# Refining a minibinder against an elongation factor EFG domain-containing protein

Target sequence: MNAHDMYPLEQLVTRPKYGTQRVFAKKAVDLLPEYEDIGFELTRNGLLMRGMTESDLAKPREFLMGVFGLDVRFSAPHIRLAYADGWQEPIMGFRIATEPSYVEPIRKGLAIIRGASISDIEKRVPTSVIRGEAPLIDLIGISRTLRQLSNESTQAVLWLSHYQPLWSYSTETMACYQGE

Starting binder sequence: SLREAAERAQRILRELGQPDVEIEARSPAELIGEIRLAIREAEDSGASPEALRRLRRVLREVRRE

The predicted pose of the binder on its target:
């Protein structure tokens, strides 16, 4: 497998109205600038983009919207599972830097997330730091959530920490990972 | 090493006028994330191509380990 197979997040790009999707994918990848930590794969169904986080994928997405306008479509982000004696989900580490007044609202927001754990809260002025881990599935949309809780002053760094056996969740949870 | 790479990145950020940014990482994966954020912020602030190239070199060195 190639190097971008280590990225836990993927998103399919298509251009439904025009031509075959493989031809579109070739044109798109030829126009894209180089991005750090983003993998591209040509497929007959379109262009697959793979990355570590949603924010990483936002840049090529914005570029392609600029080039192709309303002609392009982006799938919902798909979380890639690993198989090693059963299905395993990616667990992300996070480091959230925020103003001290937002630590408690953010801590409470994170406490609602199933599977999330906070390992450290470093209270400092002017910037406090919250560290922890959570399943990637529970961190989809986290940038918007953090902005709502603390506006634009908060920065989050996410990274792949490890893979963990899937929780005994319903069939609905498995559908989110694998699609039908 | 991890500590040496973090110190190099920190030094470059101080030269860019960002002395309050502290790079503290407990793992190579966390360090990679912090350096990537620093590069993004430096780009948004108009940092020179040479400074960005130096930060990217540190990032590549951490990734090689």
């Amino acid at each position: 497998m190639n190097a971008h197979d280590m990225y836990p997040l993927e998103q399919l790009v298509t251009r439904p109205k025009y031509g075959t999707q493989r031809v579109f994918a070739k044109k798109a990848v030829d126009l894209l600038p180089e991005y750090e930590d983003i993998g591209f794969e040509l497929t007959r169904n379109g262009l697959l983009m793979r990355g570590m986080t949603e924010s990483d994928l936002a840049k090529p997405r914005e570029f392609l919207m600029g080039v192709f306008g309303l002609d392009v479509r982006f799938s919902a982000p798909h979380i890639r599972l690993a198989y090693a004696d059963g299905w395993q989900e990616p667990i992300m580490g996070f480091r959230i830097a925020t103003e001290p007044s937002y630590v408690e609202p953010i801590r409470k927001g994170l406490a609602i997330i199933r599977g999330a754990s906070i390992s450290d809260i470093e209270k400092r002025v002017p910037t406090s730091v919250i560290r922890g881990e959570a399943p990637l599935i529970d961190l989809i949309g986290i940038s918007r959530t953090l902005r709502q809780l603390s506006n634009e002053s908060t920065q989050a760094v996410l990274w792949l920490s490890h893979y963990q056996p899937l929780w005994s969740y319903s069939t609905e949870t498995m559908a989110c990972y694998q699609g039908e | 090493s991890l500590r040496e790479a973090a110190e190099r990145a920190q030094r470059i950020l101080r030269e860019l006028g960002q002395p309050d940014v502290e790079i503290e990482a407990r793992s190579p994966a966390e360090l990679i994330g912090e350096i990537r954020l620093a590069i993004r912020e430096a780009e948004d602030s108009g940092a020179s191509p040479e400074a960005l190239r130096r930060l990217r070199r540190v990032l590549r060195e951490v990734r090689r380990e």

The target was an elongation factor EFG domain-containing protein from Pseudomonadota, possibly a single domain of it, and the binder was a 65-residue miniprotein. On one side of the site, the target's strands presented Trp159, Val157 and Gln155 beside the charged Arg95, Arg131, Asp120 and Glu122, with Arg124 on an adjoining loop. The other side held an acidic patch of target Glu36, Asp37 and Asp56.

Every structure here was computed, and every outcome came from rating a predicted interface, not from measurement. Each round made one or more substitutions in the incumbent, the best design up to that point, and compared the variant with it.

## Round 1: E41A

Binder Glu41, on helix 2, formed a hydrogen bond with target Gln155. Introducing E41A was predicted to leave binding about the same. Alanine made no lasting contact with the target, which suggested that the bond had been worth little, as is common where water competes for polar groups. The starting design remained the incumbent.

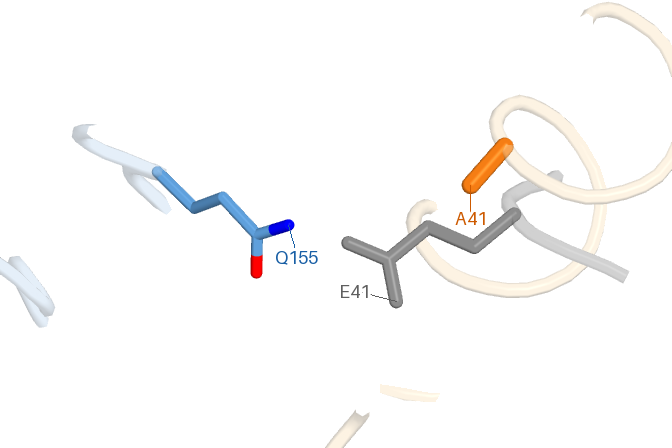
E41A beside target Gln155, with the old side chain in gray, the new one in orange and the target in blue. In every panel, a dashed line is a polar contact in that particular model; the description keeps to bonds found in a majority of the models.

## Round 2: R26K + A29I

Binder Arg26, in a loop, formed a salt bridge with target Asp120 and lay against target Arg131 despite their like charges. Binder Ala29, on helix 2, rested on target Trp159. With R26K + A29I, predicted binding moved downward.

The variant could not be placed reliably on the target. Lysine lacks arginine's flat guanidinium group, and isoleucine needs more room than alanine, so either could have been responsible. Both were discarded.

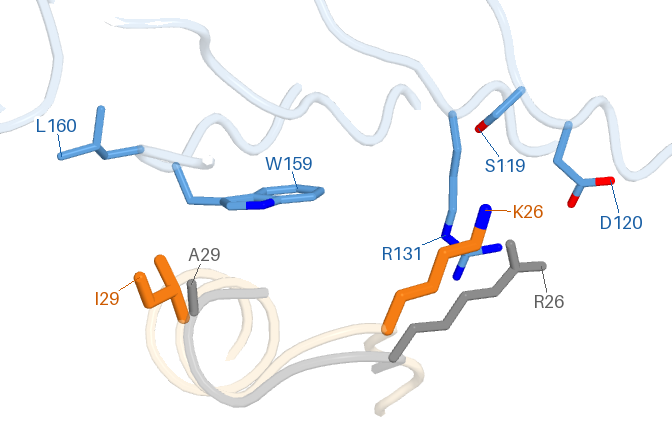
R26K + A29I laid onto the earlier pose, near target Asp120, Arg131 and Trp159.

## Round 3: L37Y

Binder Leu37, on helix 2, sat against target Gln155 and Val157. Applied to this binder, L37Y yielded a design predicted to bind more tightly, and it became the incumbent.

Tyrosine kept the same partners, and its broad ring may have covered the strand surface better. Elsewhere, binder Glu22 gained a salt bridge to target Arg95, binder Glu34 stopped packing against that arginine, and binder Glu41 lost its hydrogen bond to target Gln155.

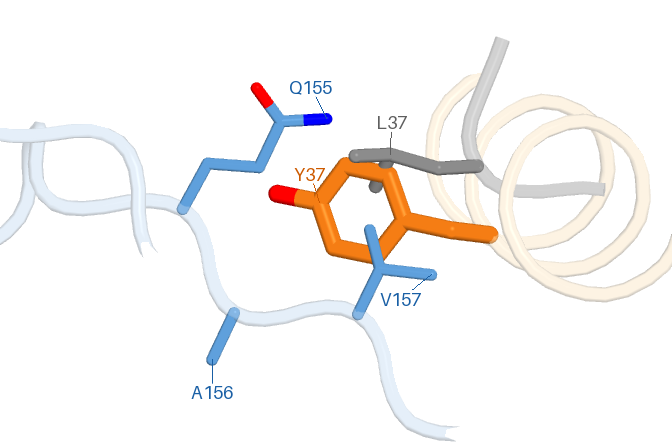
L37Y with target Gln155, Ala156 and Val157.

## Round 4: E30R

Binder Glu30, on helix 2, paired with target Arg131 and leaned on target Trp159. The predicted outcome of E30R for engagement of the target was a large loss, and the substitution was dropped.

No dependable model of the complex emerged. Reversing the charge probably turned attraction into repulsion in a region already rich in arginine.

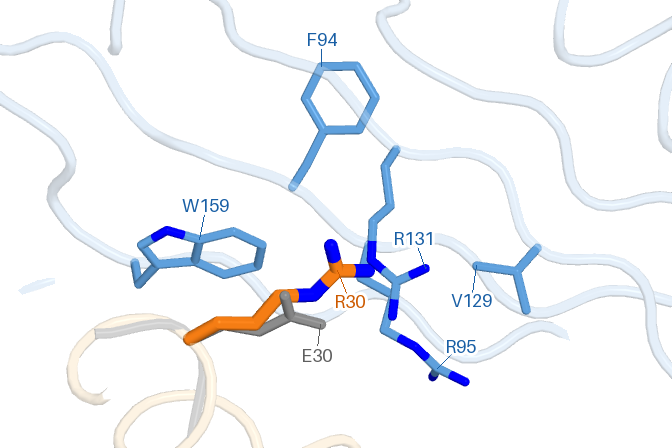
E30R superimposed on the earlier pose, near target Arg95, Arg131 and Trp159.

## Round 5: A29M + D44E

On binder helix 2, Ala29 touched target Trp159, and Asp44 formed a salt bridge with target Lys59. In sum, A29M + D44E was a predicted setback, and neither substitution was kept.

Methionine reached target Trp159 and Ser161, while the longer acid at position 44 lost its partner. Target Arg95 regained packing with binder Glu34 but lost a salt bridge to binder Glu24. The broken ion pairs may have outweighed the added packing, although the effects of the two substitutions could not be separated.

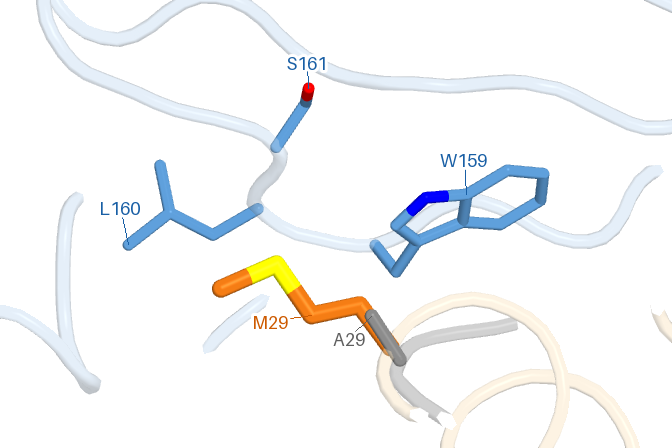
A29M with target Trp159, Leu160 and Ser161.

## Round 6: E30F + E43D

Binder Glu30 engaged target Arg131 and Trp159, whereas binder Glu43, farther along helix 2, only grazed target Lys59. The computed change in binding for E30F + E43D was a large decrease, so the incumbent stood.

The variant's position on the target was uncertain. Phenylalanine might suit a neighboring tryptophan, but it cannot form a salt bridge. Losing that bridge would fit round 4 as well, though a contribution from E43D could not be excluded.

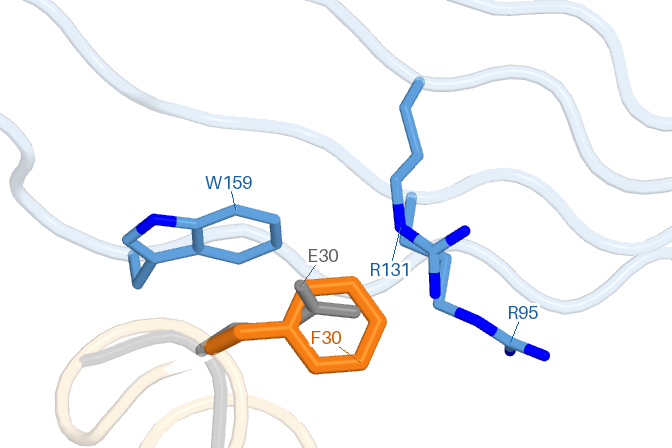
E30F laid onto the earlier pose, with target Arg95, Arg131 and Trp159.

## Round 7: R26M

In the incumbent, binder Arg26 bridged target Asp120 and Glu122 while lying against target Arg131. Introducing R26M was predicted to lower binding sharply, and it was rejected.

The prediction gave no trustworthy arrangement of the two proteins. Methionine is long but uncharged, so the likely cost was the loss of pairing with the target's acids.

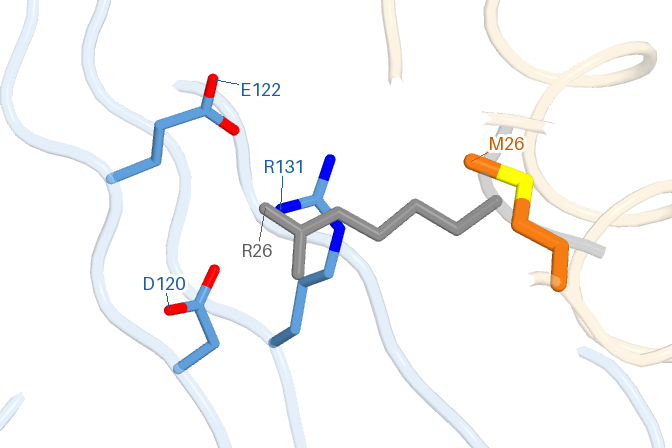
R26M with target Asp120, Glu122 and Arg131.

## Round 8: R63Y

Binder Arg63, near the end of helix 3, formed a salt bridge with target Asp37. With R63Y, predicted binding went steeply downward, and the arginine was retained.

The variant found no well-defined placement. Tyrosine can donate a hydrogen bond but offers no positive charge, which helix 3 seemed to need for its hold on the acidic patch.

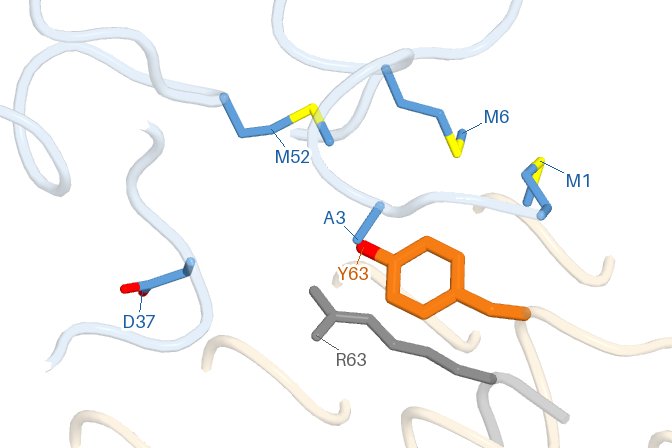
R63Y near target Met6, Asp37 and Met52.

## Round 9: E24Y + R36Y

Binder Glu24, in the loop, paired with target Arg95 and Arg124, made a backbone hydrogen bond to target Arg131 and sat near the like-charged target Glu122. Binder Arg36, on helix 2, bridged target Asp37 and Asp56 and touched target Met52. Together, E24Y + R36Y yielded a far looser binder in the prediction and were set aside.

The modelled complex was too uncertain to read. Charge pairing had been removed on both sides of the site, and either loss might have sufficed.

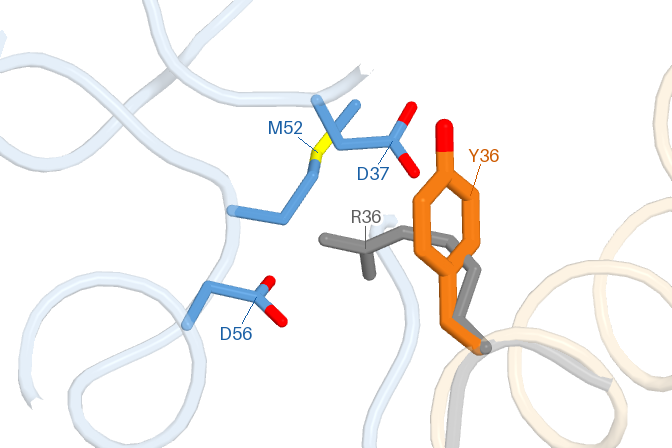
R36Y superimposed on the earlier pose, with target Asp37, Met52 and Asp56.

## Round 10: E34Q

Binder Glu34, on helix 2, formed a salt bridge with target Arg95 and contacted target Val157. The predicted outcome of E34Q was a large improvement, and it joined L37Y in the incumbent.

Glutamine gave up the salt bridge but stayed against Val157, and binder Asp20 gained a backbone hydrogen bond to target Gln155. A neutral amide is plausibly cheaper to bury beside valine than a carboxylate. The charge may also have been redundant, since binder Glu22 and Glu24 already paired with target Arg95.

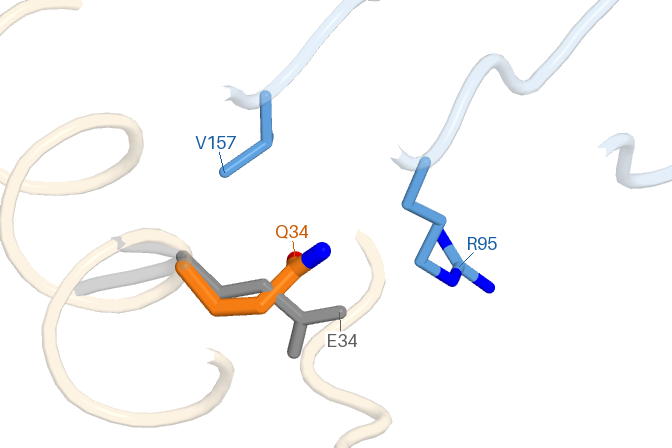
E34Q with target Arg95 and Val157.

## Round 11: V21I + E24D

In the binder loop, Val21 brushed target Gln155, and Glu24 now paired with target Arg95, Arg124 and Arg131, still close to target Glu122. Overall, V21I + E24D was a predicted improvement, and both substitutions were carried forward.

Isoleucine's contact with Gln155 remained marginal. Aspartate lost the bridge to Arg124, kept the other neighbors and restored the backbone hydrogen bond to Arg131. The shorter acid may have let the loop settle closer to the target's strand, but neither substitution was tested alone.

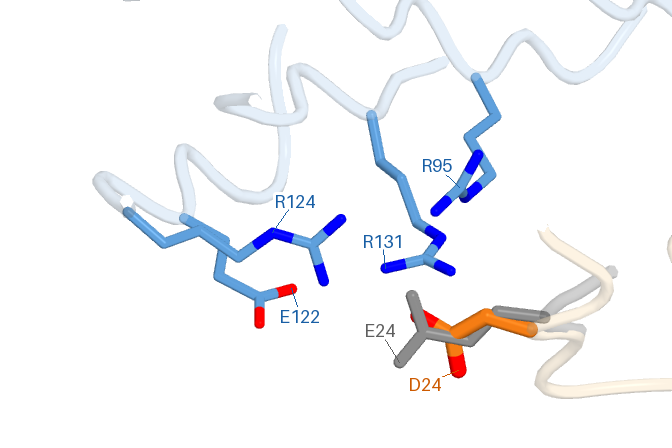
E24D with target Arg95, Glu122, Arg124 and Arg131.

## Round 12: E22I + L59A

Binder Glu22, in the loop, bridged target Arg95 and Arg124, while binder Leu59, on helix 3, skimmed target Glu36 and Asp37. The computed change in binding for E22I + L59A was a decrease, and the pair was dropped.

Isoleucine only just reached Arg95, and alanine had no consistent partner. Binder Glu43 gained a salt bridge to target Lys59, but binder Asp20 and Gln34 lost their respective contacts with target Gln155 and Val157. Removing the acid was a plausible cause, though L59A may have contributed.

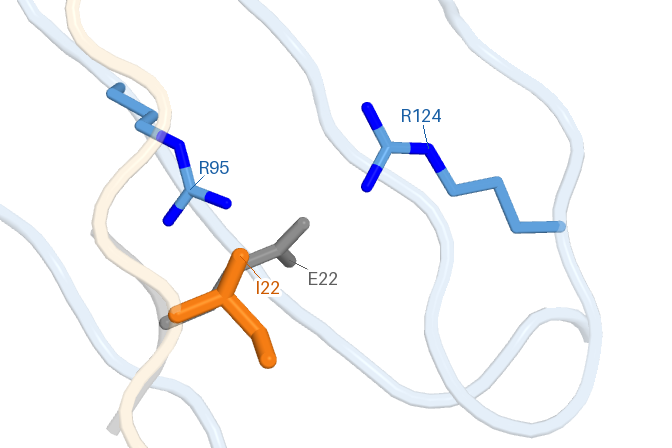
E22I with target Arg95 and Arg124.

## Round 13: S48D

Binder Ser48, in the loop between helices 2 and 3, had no regular contact with the target. Introducing S48D was predicted to leave binding intact. Aspartate found no partner either, presumably because it lay too far from the site. The incumbent kept its serine.

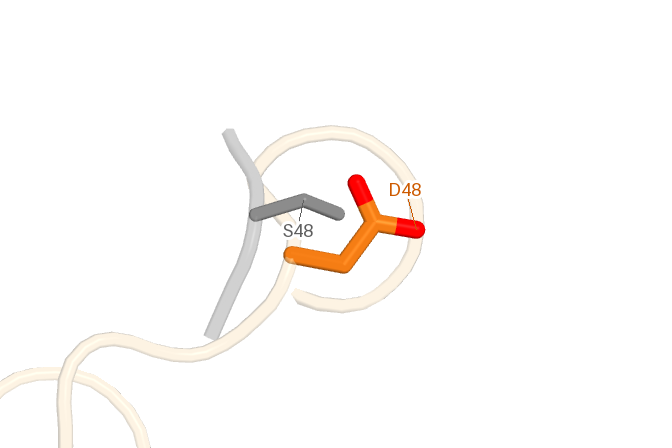
S48D, with no target residue close enough to be drawn.

## Round 14: A29I

Binder Ala29 still rested on target Trp159. With A29I alone, predicted binding fell steeply, and the substitution was rejected.

The binder shifted, bringing isoleucine against target Leu81 instead, and binder Asp20 and Gln34 lost their holds on target Gln155 and Val157. A branched side chain probably could not fit where the helix approached the tryptophan, which may also have mattered in round 2.

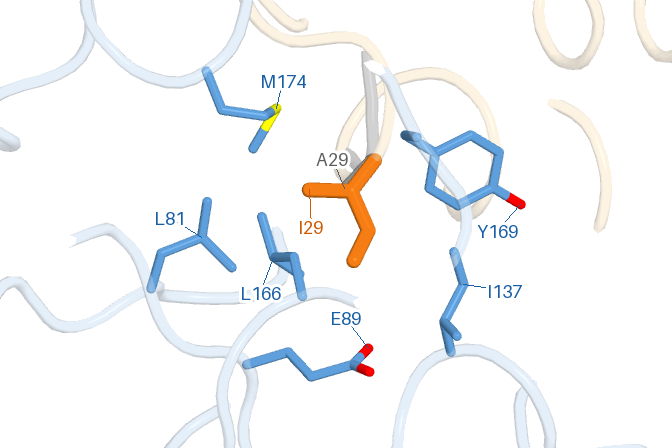
A29I with the old binder laid onto the new pose, near target Leu81, Glu89 and Ile137.

## Round 15: E22W

Binder Glu22 held salt bridges to target Arg95 and Arg124. Applied to the incumbent, E22W yielded a design expected to bind more loosely, and it was not kept.

Tryptophan lay against target Arg124 and Val129, while binder Asp24 lost its bridge to target Arg95. In keeping with round 12, nonpolar contact seemed a poor exchange for a negative charge among these arginines.

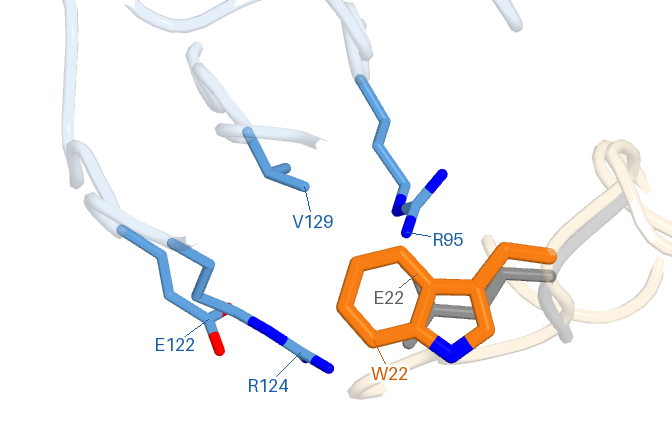
E22W with target Arg95, Glu122, Arg124 and Val129.

## Round 16: A29Y + R36L

Binder Ala29 touched target Trp159, and binder Arg36 paired with target Asp37 and Asp56. For engagement of the target, A29Y + R36L brought a large predicted loss, leaving the incumbent in place.

The binder moved. Tyrosine lodged among target Ile79, Leu81, Ile137, Leu166 and Tyr177 and hydrogen-bonded to target Glu89, while leucine grazed target Ile137 and Ile140. Binder Asp20, Gln34 and Arg63 lost their earlier contacts. Crowding at position 29, lost charge at position 36, or both may have displaced the binder, and the new contacts evidently did not compensate.

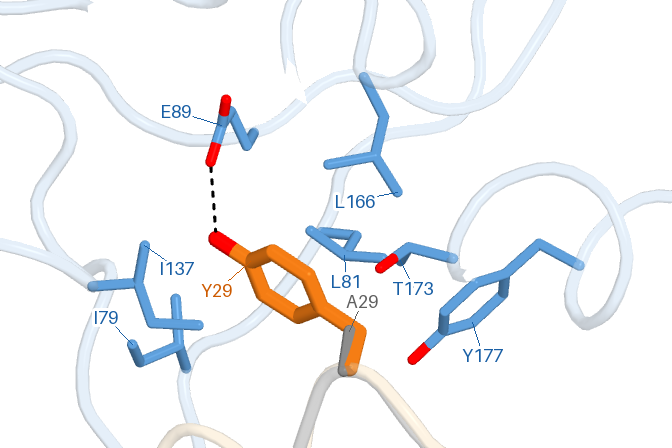
A29Y with the old binder laid onto the new pose, near target Ile79, Leu81, Glu89 and Tyr177.

## Round 17: E43N

Binder Glu43 made only glancing contact with target Lys59. E43N amounted to a neutral change in the prediction and was not adopted. Asparagine had no persistent target contact, suggesting that this position contributed little.

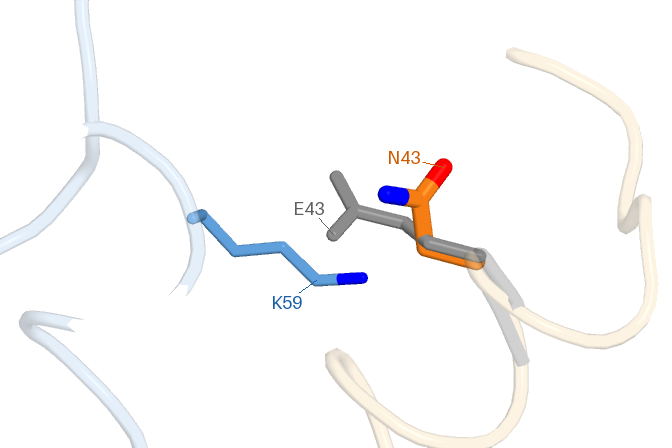
E43N with target Lys59.

## Round 18: R36Q

Binder Arg36 lay against target Asp37 and formed salt bridges with it and with target Asp56. The computed change in binding for R36Q was a decrease, so the arginine stayed.

Glutamine still touched Asp37 and hydrogen-bonded to it, but the salt bridges were gone. A neutral amide apparently could not replace a positive charge shared between the aspartates.

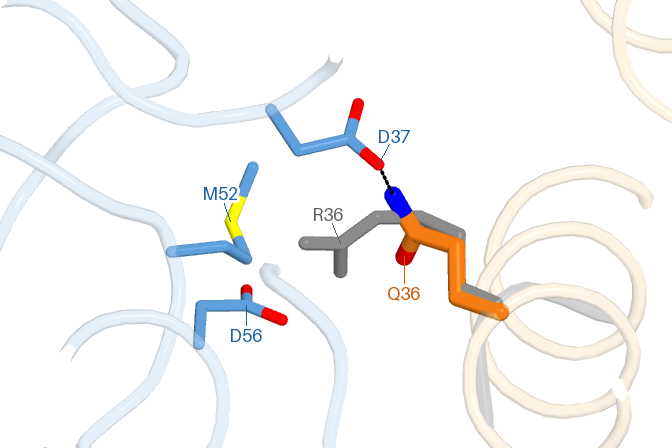
R36Q with target Asp37, Met52 and Asp56.

## The resulting design

The best design carried V21I + E24D + E34Q + L37Y. It was predicted to bind far better than the starting design, and its interface was modelled with confidence.

Final binder sequence: SLREAAERAQRILRELGQPDIEIDARSPAELIGQIRYAIREAEDSGASPEALRRLRRVLREVRRE

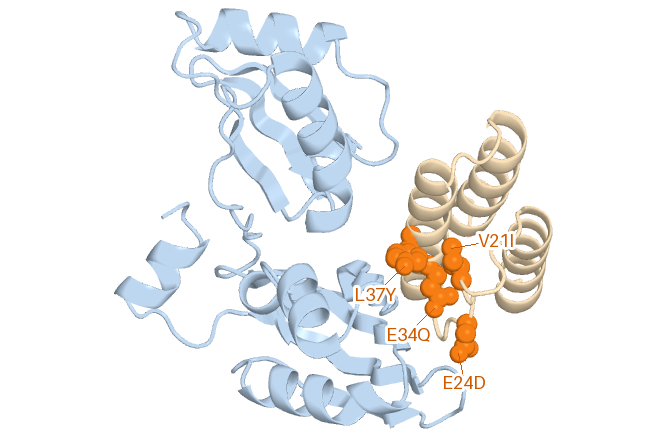
The whole final complex, with the target in pale blue, the binder in pale orange and the side chains that differ from the start as orange spheres.

## What this target wants from a binder

The predictions favored matching charges on both sides of the site. Binder Glu22, Asp24 and Glu30 faced the target's cluster of Arg95, Arg124 and Arg131, with Asp24 tested only alongside Ile21. Binder Arg26 met target Asp120, and binder Arg36 and Arg63 held the acidic patch around target Asp37. Every variant that removed one of these charges fared worse, although some carried a second substitution.

Along binder helix 2, the predictions preferred a small alanine at 29 against target Trp159, a neutral glutamine at 34 beside target Val157, and an aromatic tyrosine at 37 over target Gln155 and Val157. Position 34 showed that a salt bridge was not always worth keeping. Binder positions 41, 43 and 48 tolerated the single substitutions tried but offered no gain. The changes to avoid, by these predictions, were added bulk at 29, charge reversal at 30, and trading the anchoring charges for hydrophobic or aromatic side chains.